Interviewer: A helical methionine sits amid the nonpolar side chains of this site, near a strand and an acidic loop. The target is a HicB family antitoxin from a Bacillota type II toxin-antitoxin system.

Target sequence: MLYEYPAIFHTIEEGYQISFPDFGRSIRADSLPLAMTKASVFLSHIIKGYGDKPLPEPTAVSSIPNEEELVVLIQTELD

Starting minibinder: SMFERAMRIVRELVEGKGVDPNDLRRVQDTARAVARLLMDDPGEQIELFAALLLAFKQYRKEQRARRAAGLN

Predicted starting complex, target first:
């Protein structure tokens, strides 16, 4: 099953902070390639934590300001 | 540099192939496909993908600057 949620990548002094608006969760990574990998893995863990509970509807990318931050649709495949 | 390479690719994708740099889903699908086409190693694919996303963002910034300066 393919899952997709937007994440907002904020540049910080030590790399990136990656926030998932639909889950109220965030992580940090030292580089953008690492941030992509960590975000995907983190999303898979969030979704697995839901079990049979309904997942939130993904925030529409068009509703997220994208002038200063990088907005990335993060994908993960389970099962 | 990888970023300079990514900027050249983005210019060709937008100006040559008509990719809309403001269509973020299209941008990401295109960047992912290009990274997979040009790199065999998954680590290199992720590095080029990230560089392409940054280059698209820079391209959009340059477009905004041109419009603000009245060049369009």
């Amino acid at each position: 099953m393919l899952y997709e949620y937007p994440a907002i990548f904020h540049t910080i002094e030590e790399g990136y902070q990656i926030s998932f608006p639909d889950f109220g969760r965030s992580i940090r990574a030292d580089s953008l390639p690492l941030a992509m990998t960590k975000a995907s893995v983190f999303l898979s863990h969030i979704i697995k934590g839901y079990g049979d509970k309904p997942l939130p509807e993904p925030t529409a990318v068009s509703s997220i300001p994208n002038e200063e931050e990088l907005v990335v649709l993060i994908q993960t495949e389970l099962d | 540099s990888m970023f300079e390479r990514a900027m050249r690719i983005v210019r060709e994708l937008v100006e040559g192939k008509g990719v809309d740099p403001n269509d973020l889903r299209r941008v990401q699908d295109t960047a992912r496909a290009v990274a997979r086409l040009l790199m065999d190693d998954p680590g290199e694919q992720i590095e080029l993908f990230a560089a392409l996303l940054l280059a698209f963002k820079q391209y959009r910034k340059e477009q905004r600057a041109r419009r603000a300066a009245g060049l369009n």

How do they meet?

Designer: Binder helix 2 lies against target E4, V61 and L73, while helix 3 runs from that methionine, target M36, toward the loop. None of these binders has been made or assayed, so all structures and outcomes are predictions.

Interviewer: In helix 3, binder A50 touches target L32 and P33. What does A50→L do?

Designer: It ranks better and becomes the reference, the design that further substitutions build on. Leucine reaches target L32 and M36, and binder Q28 and R32 gain hydrogen bonds to the target backbone, so the benefit may extend beyond local packing.

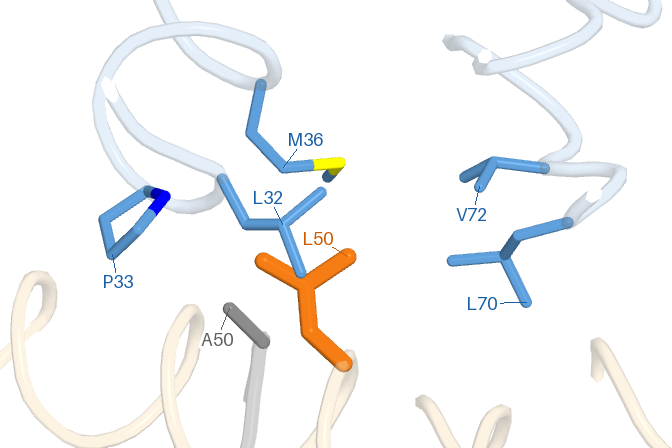
A50→L beside target L32, P33 and M36, with the old side chain gray, the new one orange and target residues blue. The close-ups each come from a single predicted structure, whose polar contacts are dashed; the text follows the consensus of the predictions, so the two can differ.

Interviewer: Binder K57 hydrogen-bonds to the backbone of target E67. What about K57→S?

Designer: The mutant ranks far worse, with no reliable placement on the target. Serine probably lacks the reach and positive charge that suit the acidic loop.

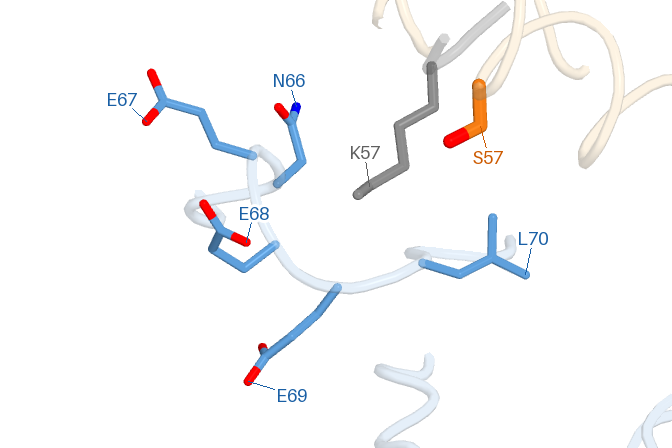
K57→S beside target E67, E68 and E69.

Interviewer: And L50→Y + L53→D, where the leucines cover target L32, M36 and V72?

Designer: Predicted binding weakens sharply, and no convincing complex emerges. Burying a charge against valine could be costly, though tyrosine may share the blame.

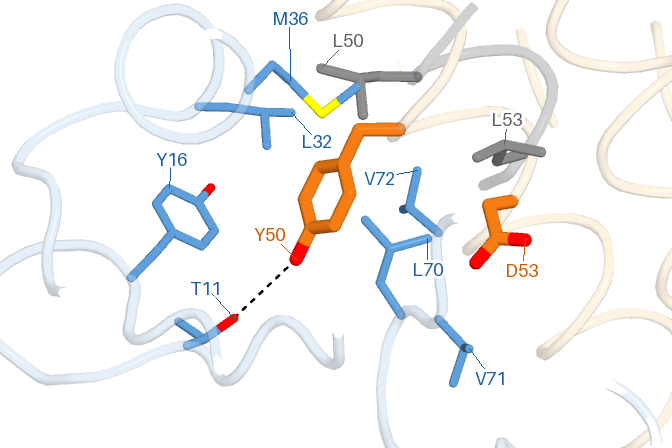
L50→Y + L53→D with target L32, M36 and V72.

Interviewer: L24→Y + L50→Y + K57→L replaces residues touching target V61, the L32 patch and E67, respectively. How does it fare?

Designer: It ranks far worse. Binder Y50 reaches target F9 and Y16, but position 57 loses its hydrogen bond, and binder Q28 loses its bond to target V71. The added packing apparently cannot compensate.

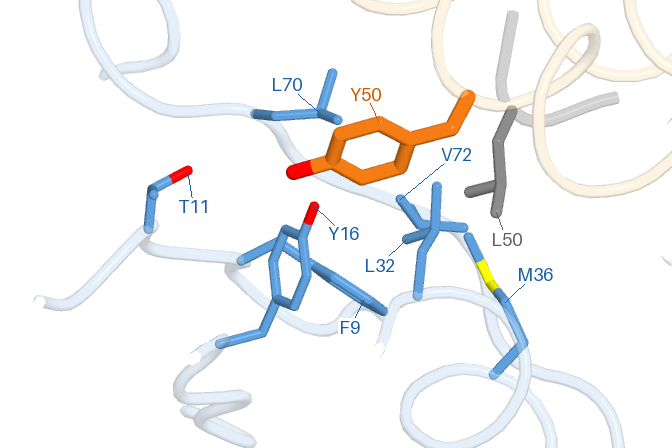
L50→Y among target F9, Y16, L32 and L70.

Interviewer: Binder R25 forms a salt bridge with target E4. What happens with R25→M + L50→F?

Designer: This pair is predicted to weaken binding greatly, leaving the binder's position uncertain. The missing charge, the bulky ring or both could be responsible.

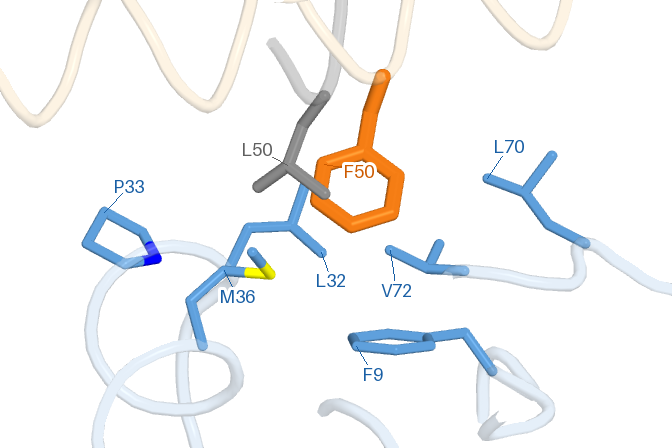
L50→F near target L32, P33 and M36.

Interviewer: Back at the loop, binder K57 bonds to target E67 and binder R60 grazes target N66. What of K57→T + R60→T?

Designer: It ranks far worse and has no dependable bound arrangement. Removing positive charges beside the target's glutamates is a plausible cause.

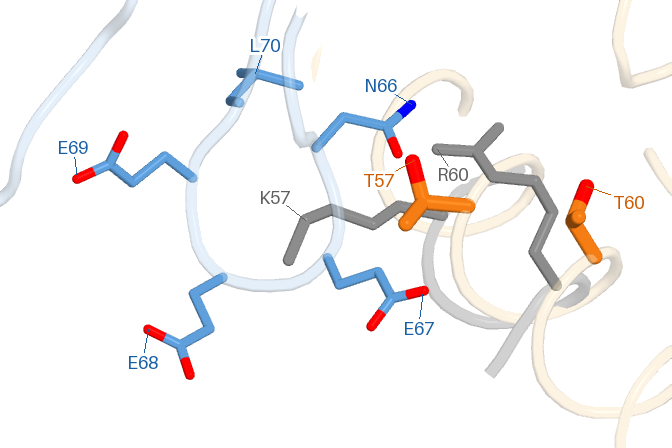
K57→T + R60→T alongside target N66 through L70.

Interviewer: Binder Q28 bonds to the backbone of target V71 and L73, and binder I46 rests on target P33 and M36. How does Q28→N + I46→V compare?

Designer: It is predicted to strengthen binding, and both substitutions enter the reference. Asparagine keeps those backbone bonds, valine keeps target M36, and binder L24 gains target V71. Shorter side chains may let the helices settle closer, but neither can be credited alone.

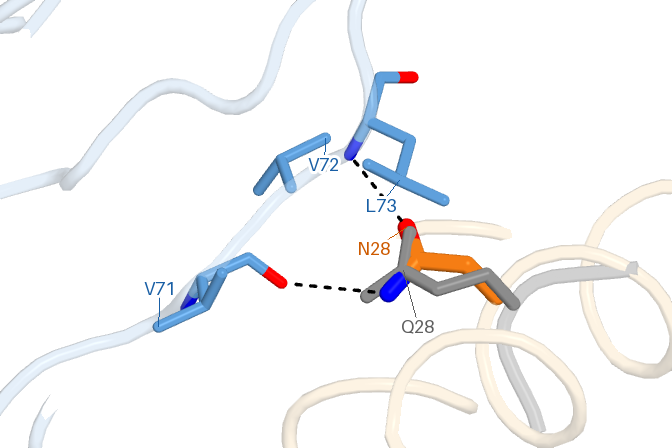
Q28→N against target V71, V72 and L73.

Interviewer: Binder E47 only brushes target P33. What does E47→A change?

Designer: The ranking is about level, so the reference stays. Alanine makes no lasting contact, while binder L54 picks up target L32. The glutamate seems to contribute little.

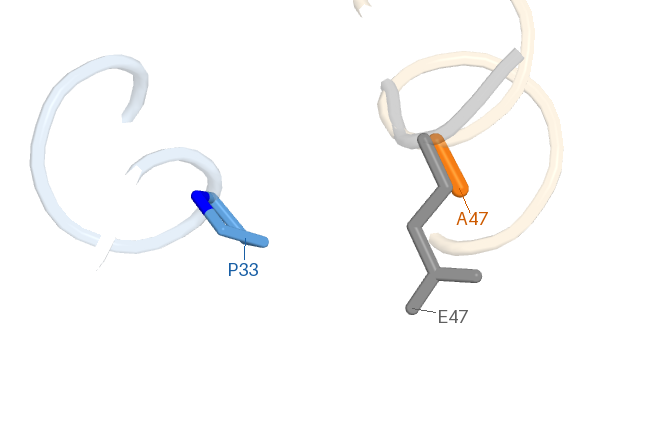
E47→A near target P33.

Interviewer: Consider E12→F + D29→Y + F49→Q. Binder E12, in helix 1, has no regular partner, D29 sits near the like-charged target E4, and F49 lies on target M36 and V72.

Designer: That mutant ranks worse. Tyrosine hydrogen-bonds to target E4 and position 12 stays out of contact, but glutamine hardly reaches target M36. Lost nonpolar packing may outweigh the relief of charge repulsion.

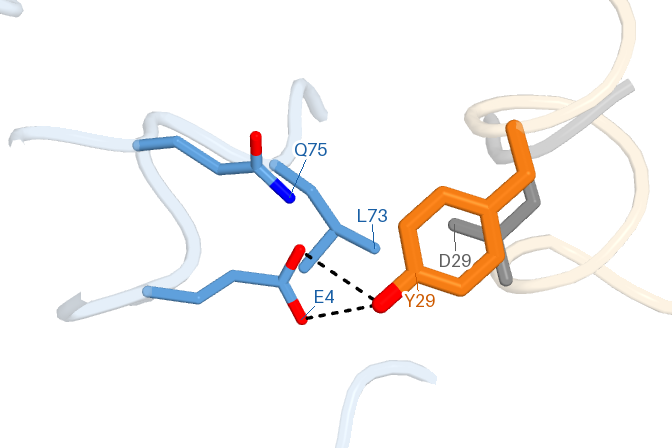
D29→Y with target E4, L73 and Q75.

Interviewer: What about L50→V, at the contact with target L32 and M36?

Designer: Predicted binding is essentially unchanged, and the reference keeps leucine. Valine touches the same residues, suggesting that leucine's length is dispensable here.

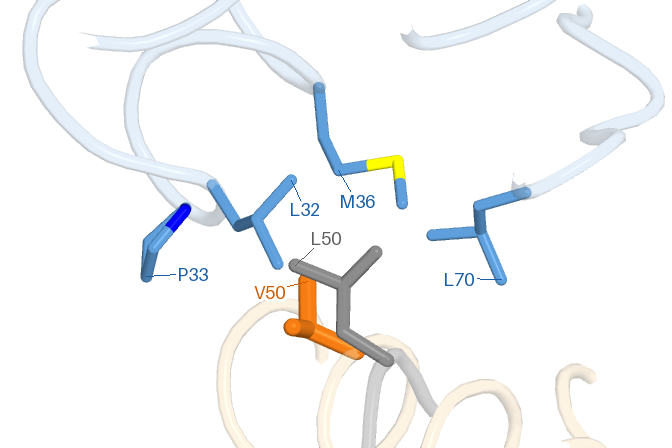
L50→V beside target L32 and M36.

Interviewer: Binder F49 meets target M36 and V72, while binder R64 skims target E67. And F49→Y + R64→V?

Designer: It ranks far worse. Tyrosine keeps the same partners, valine has none, and binder N28 stops leaning on target V72. These modest contact changes do not explain so large a drop.

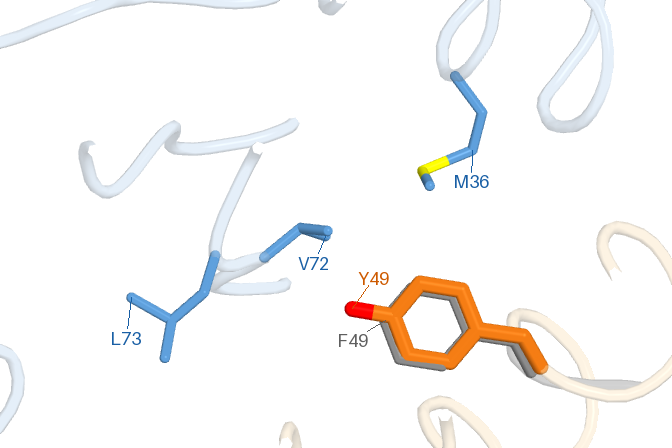
F49→Y near target M36, V72 and L73.

Interviewer: R25→V + F49→Y + L54→Y involves the salt bridge, that same ring and a leucine touching target L70. What follows?

Designer: Binding is predicted to weaken severely, with no trustworthy docking. Losing the bridge to target E4 may matter, though the aromatic substitutions could too.

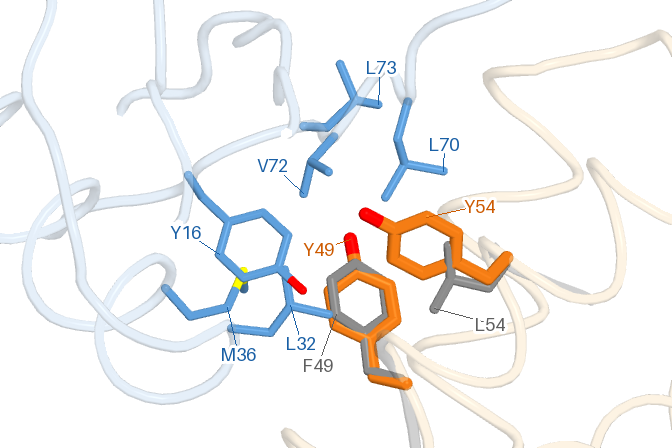
F49→Y + L54→Y among target L32, M36, L70 and V72.

Interviewer: Binder L53 sits against target V72. What does L53→F do alone?

Designer: It ranks far worse. The ring adds target L70, but target V71 loses its hydrogen bond from binder N28 and its contact with binder L24. The bulk may push helix 2 away from the strand.

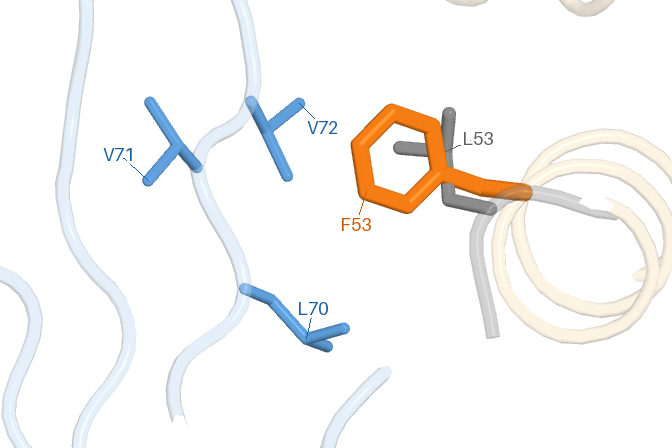
L53→F against target L70, V71 and V72.

Interviewer: How about R36→K + F49→M + L50→A? Binder R36 just reaches target Q75, while F49 and L50 cover target L32, M36 and V72.

Designer: This ranks better and becomes the reference. Lysine has no stable contact, methionine holds target M36, and alanine meets target L32 and P33. Binder L53 gains target M36, and binder L54 gains target L32. Although leucine beats alanine in the starting design, the best size at position 50 may depend on its neighbors. No substitution here is isolated.

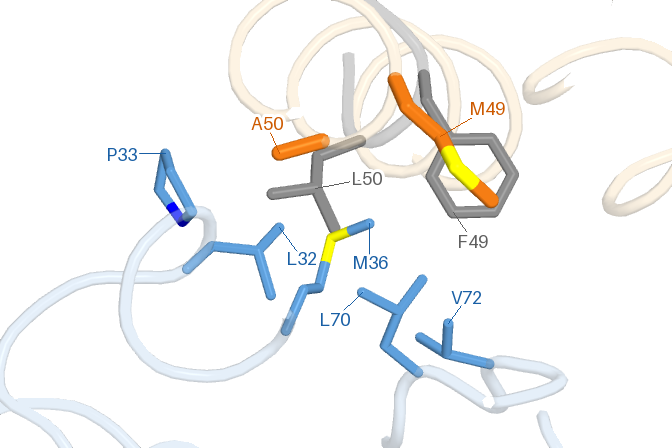
F49→M + L50→A with target L32, P33 and M36.

Interviewer: Binder L53 now touches target M36, L70 and V72. How does L53→F fare in this setting?

Designer: It ranks worse. Phenylalanine has the same partners, so the contacts offer no explanation, but leucine's shape seems to fit better in both backgrounds.

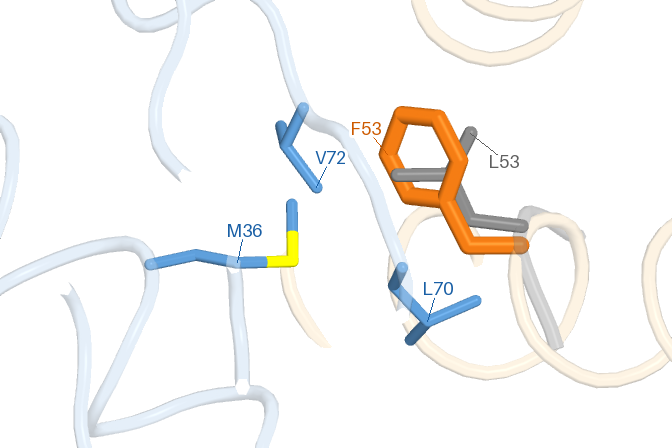
L53→F amid target M36, L70 and V72.

Interviewer: Binder V46 now rests on target P33, and binder R64 still skims target E67. What comes of V46→L + R64→Y?

Designer: The pair is predicted to weaken binding. Leucine shifts to target M36 and T37, and tyrosine finds no steady partner. Binder A50 loses target P33 and binder L53 loses target M36, so leucine may disturb nearby packing. Removing a positive charge near the loop could also contribute.

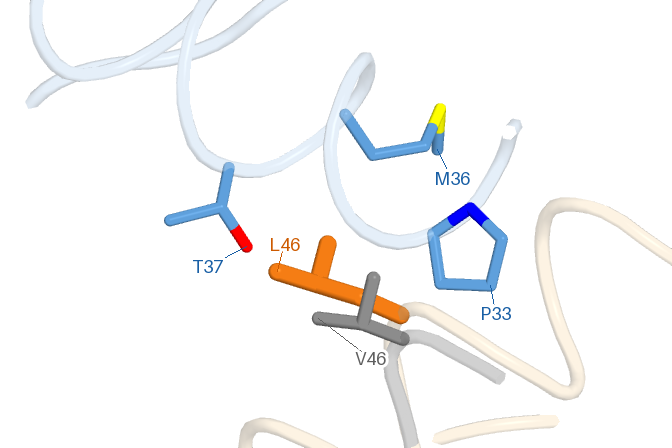
V46→L beside target P33, M36 and T37.

Interviewer: Which design leads overall?

Designer: The one carrying Q28→N + R36→K + I46→V + F49→M, with position 50 back at alanine. It ranks far better than the start, and its interface is predicted with confidence.

Its sequence: SMFERAMRIVRELVEGKGVDPNDLRRVNDTARAVAKLLMDDPGEQVELMAALLLAFKQYRKEQRARRAAGLN

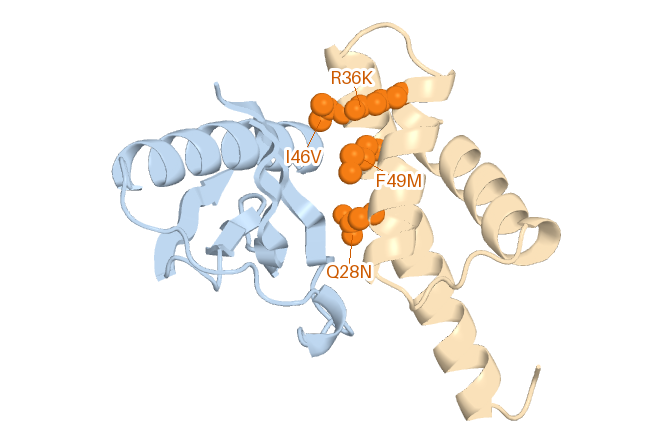
The whole final complex, with the target pale blue, the binder pale orange and side chains that differ from the start as orange spheres.

Interviewer: So what does this target want from a binder?

Designer: On helix 2, the predictions favor polar anchors: an amide at 28 bonding to the backbone of target V71 and L73, arginine at 32 bonding to the same strand, and arginine at 25 pairing with target E4. Leucine at 24 adds nonpolar contact.

On helix 3, they favor small or medium nonpolar side chains, with valine at 46, methionine at 49, alanine at 50 and leucines at 53 and 54, covering target L32, P33, M36, L70 and V72. Leucine and valine also suit position 50 in an earlier background, and lysine suits 57, beside the acidic loop.

The predictions disfavor phenylalanine at 53 and serine at 57. Less certainly, because these substitutions come only in combinations, they also argue against aromatics at 50, polar groups at 49 and removing the arginines at 25 or 64.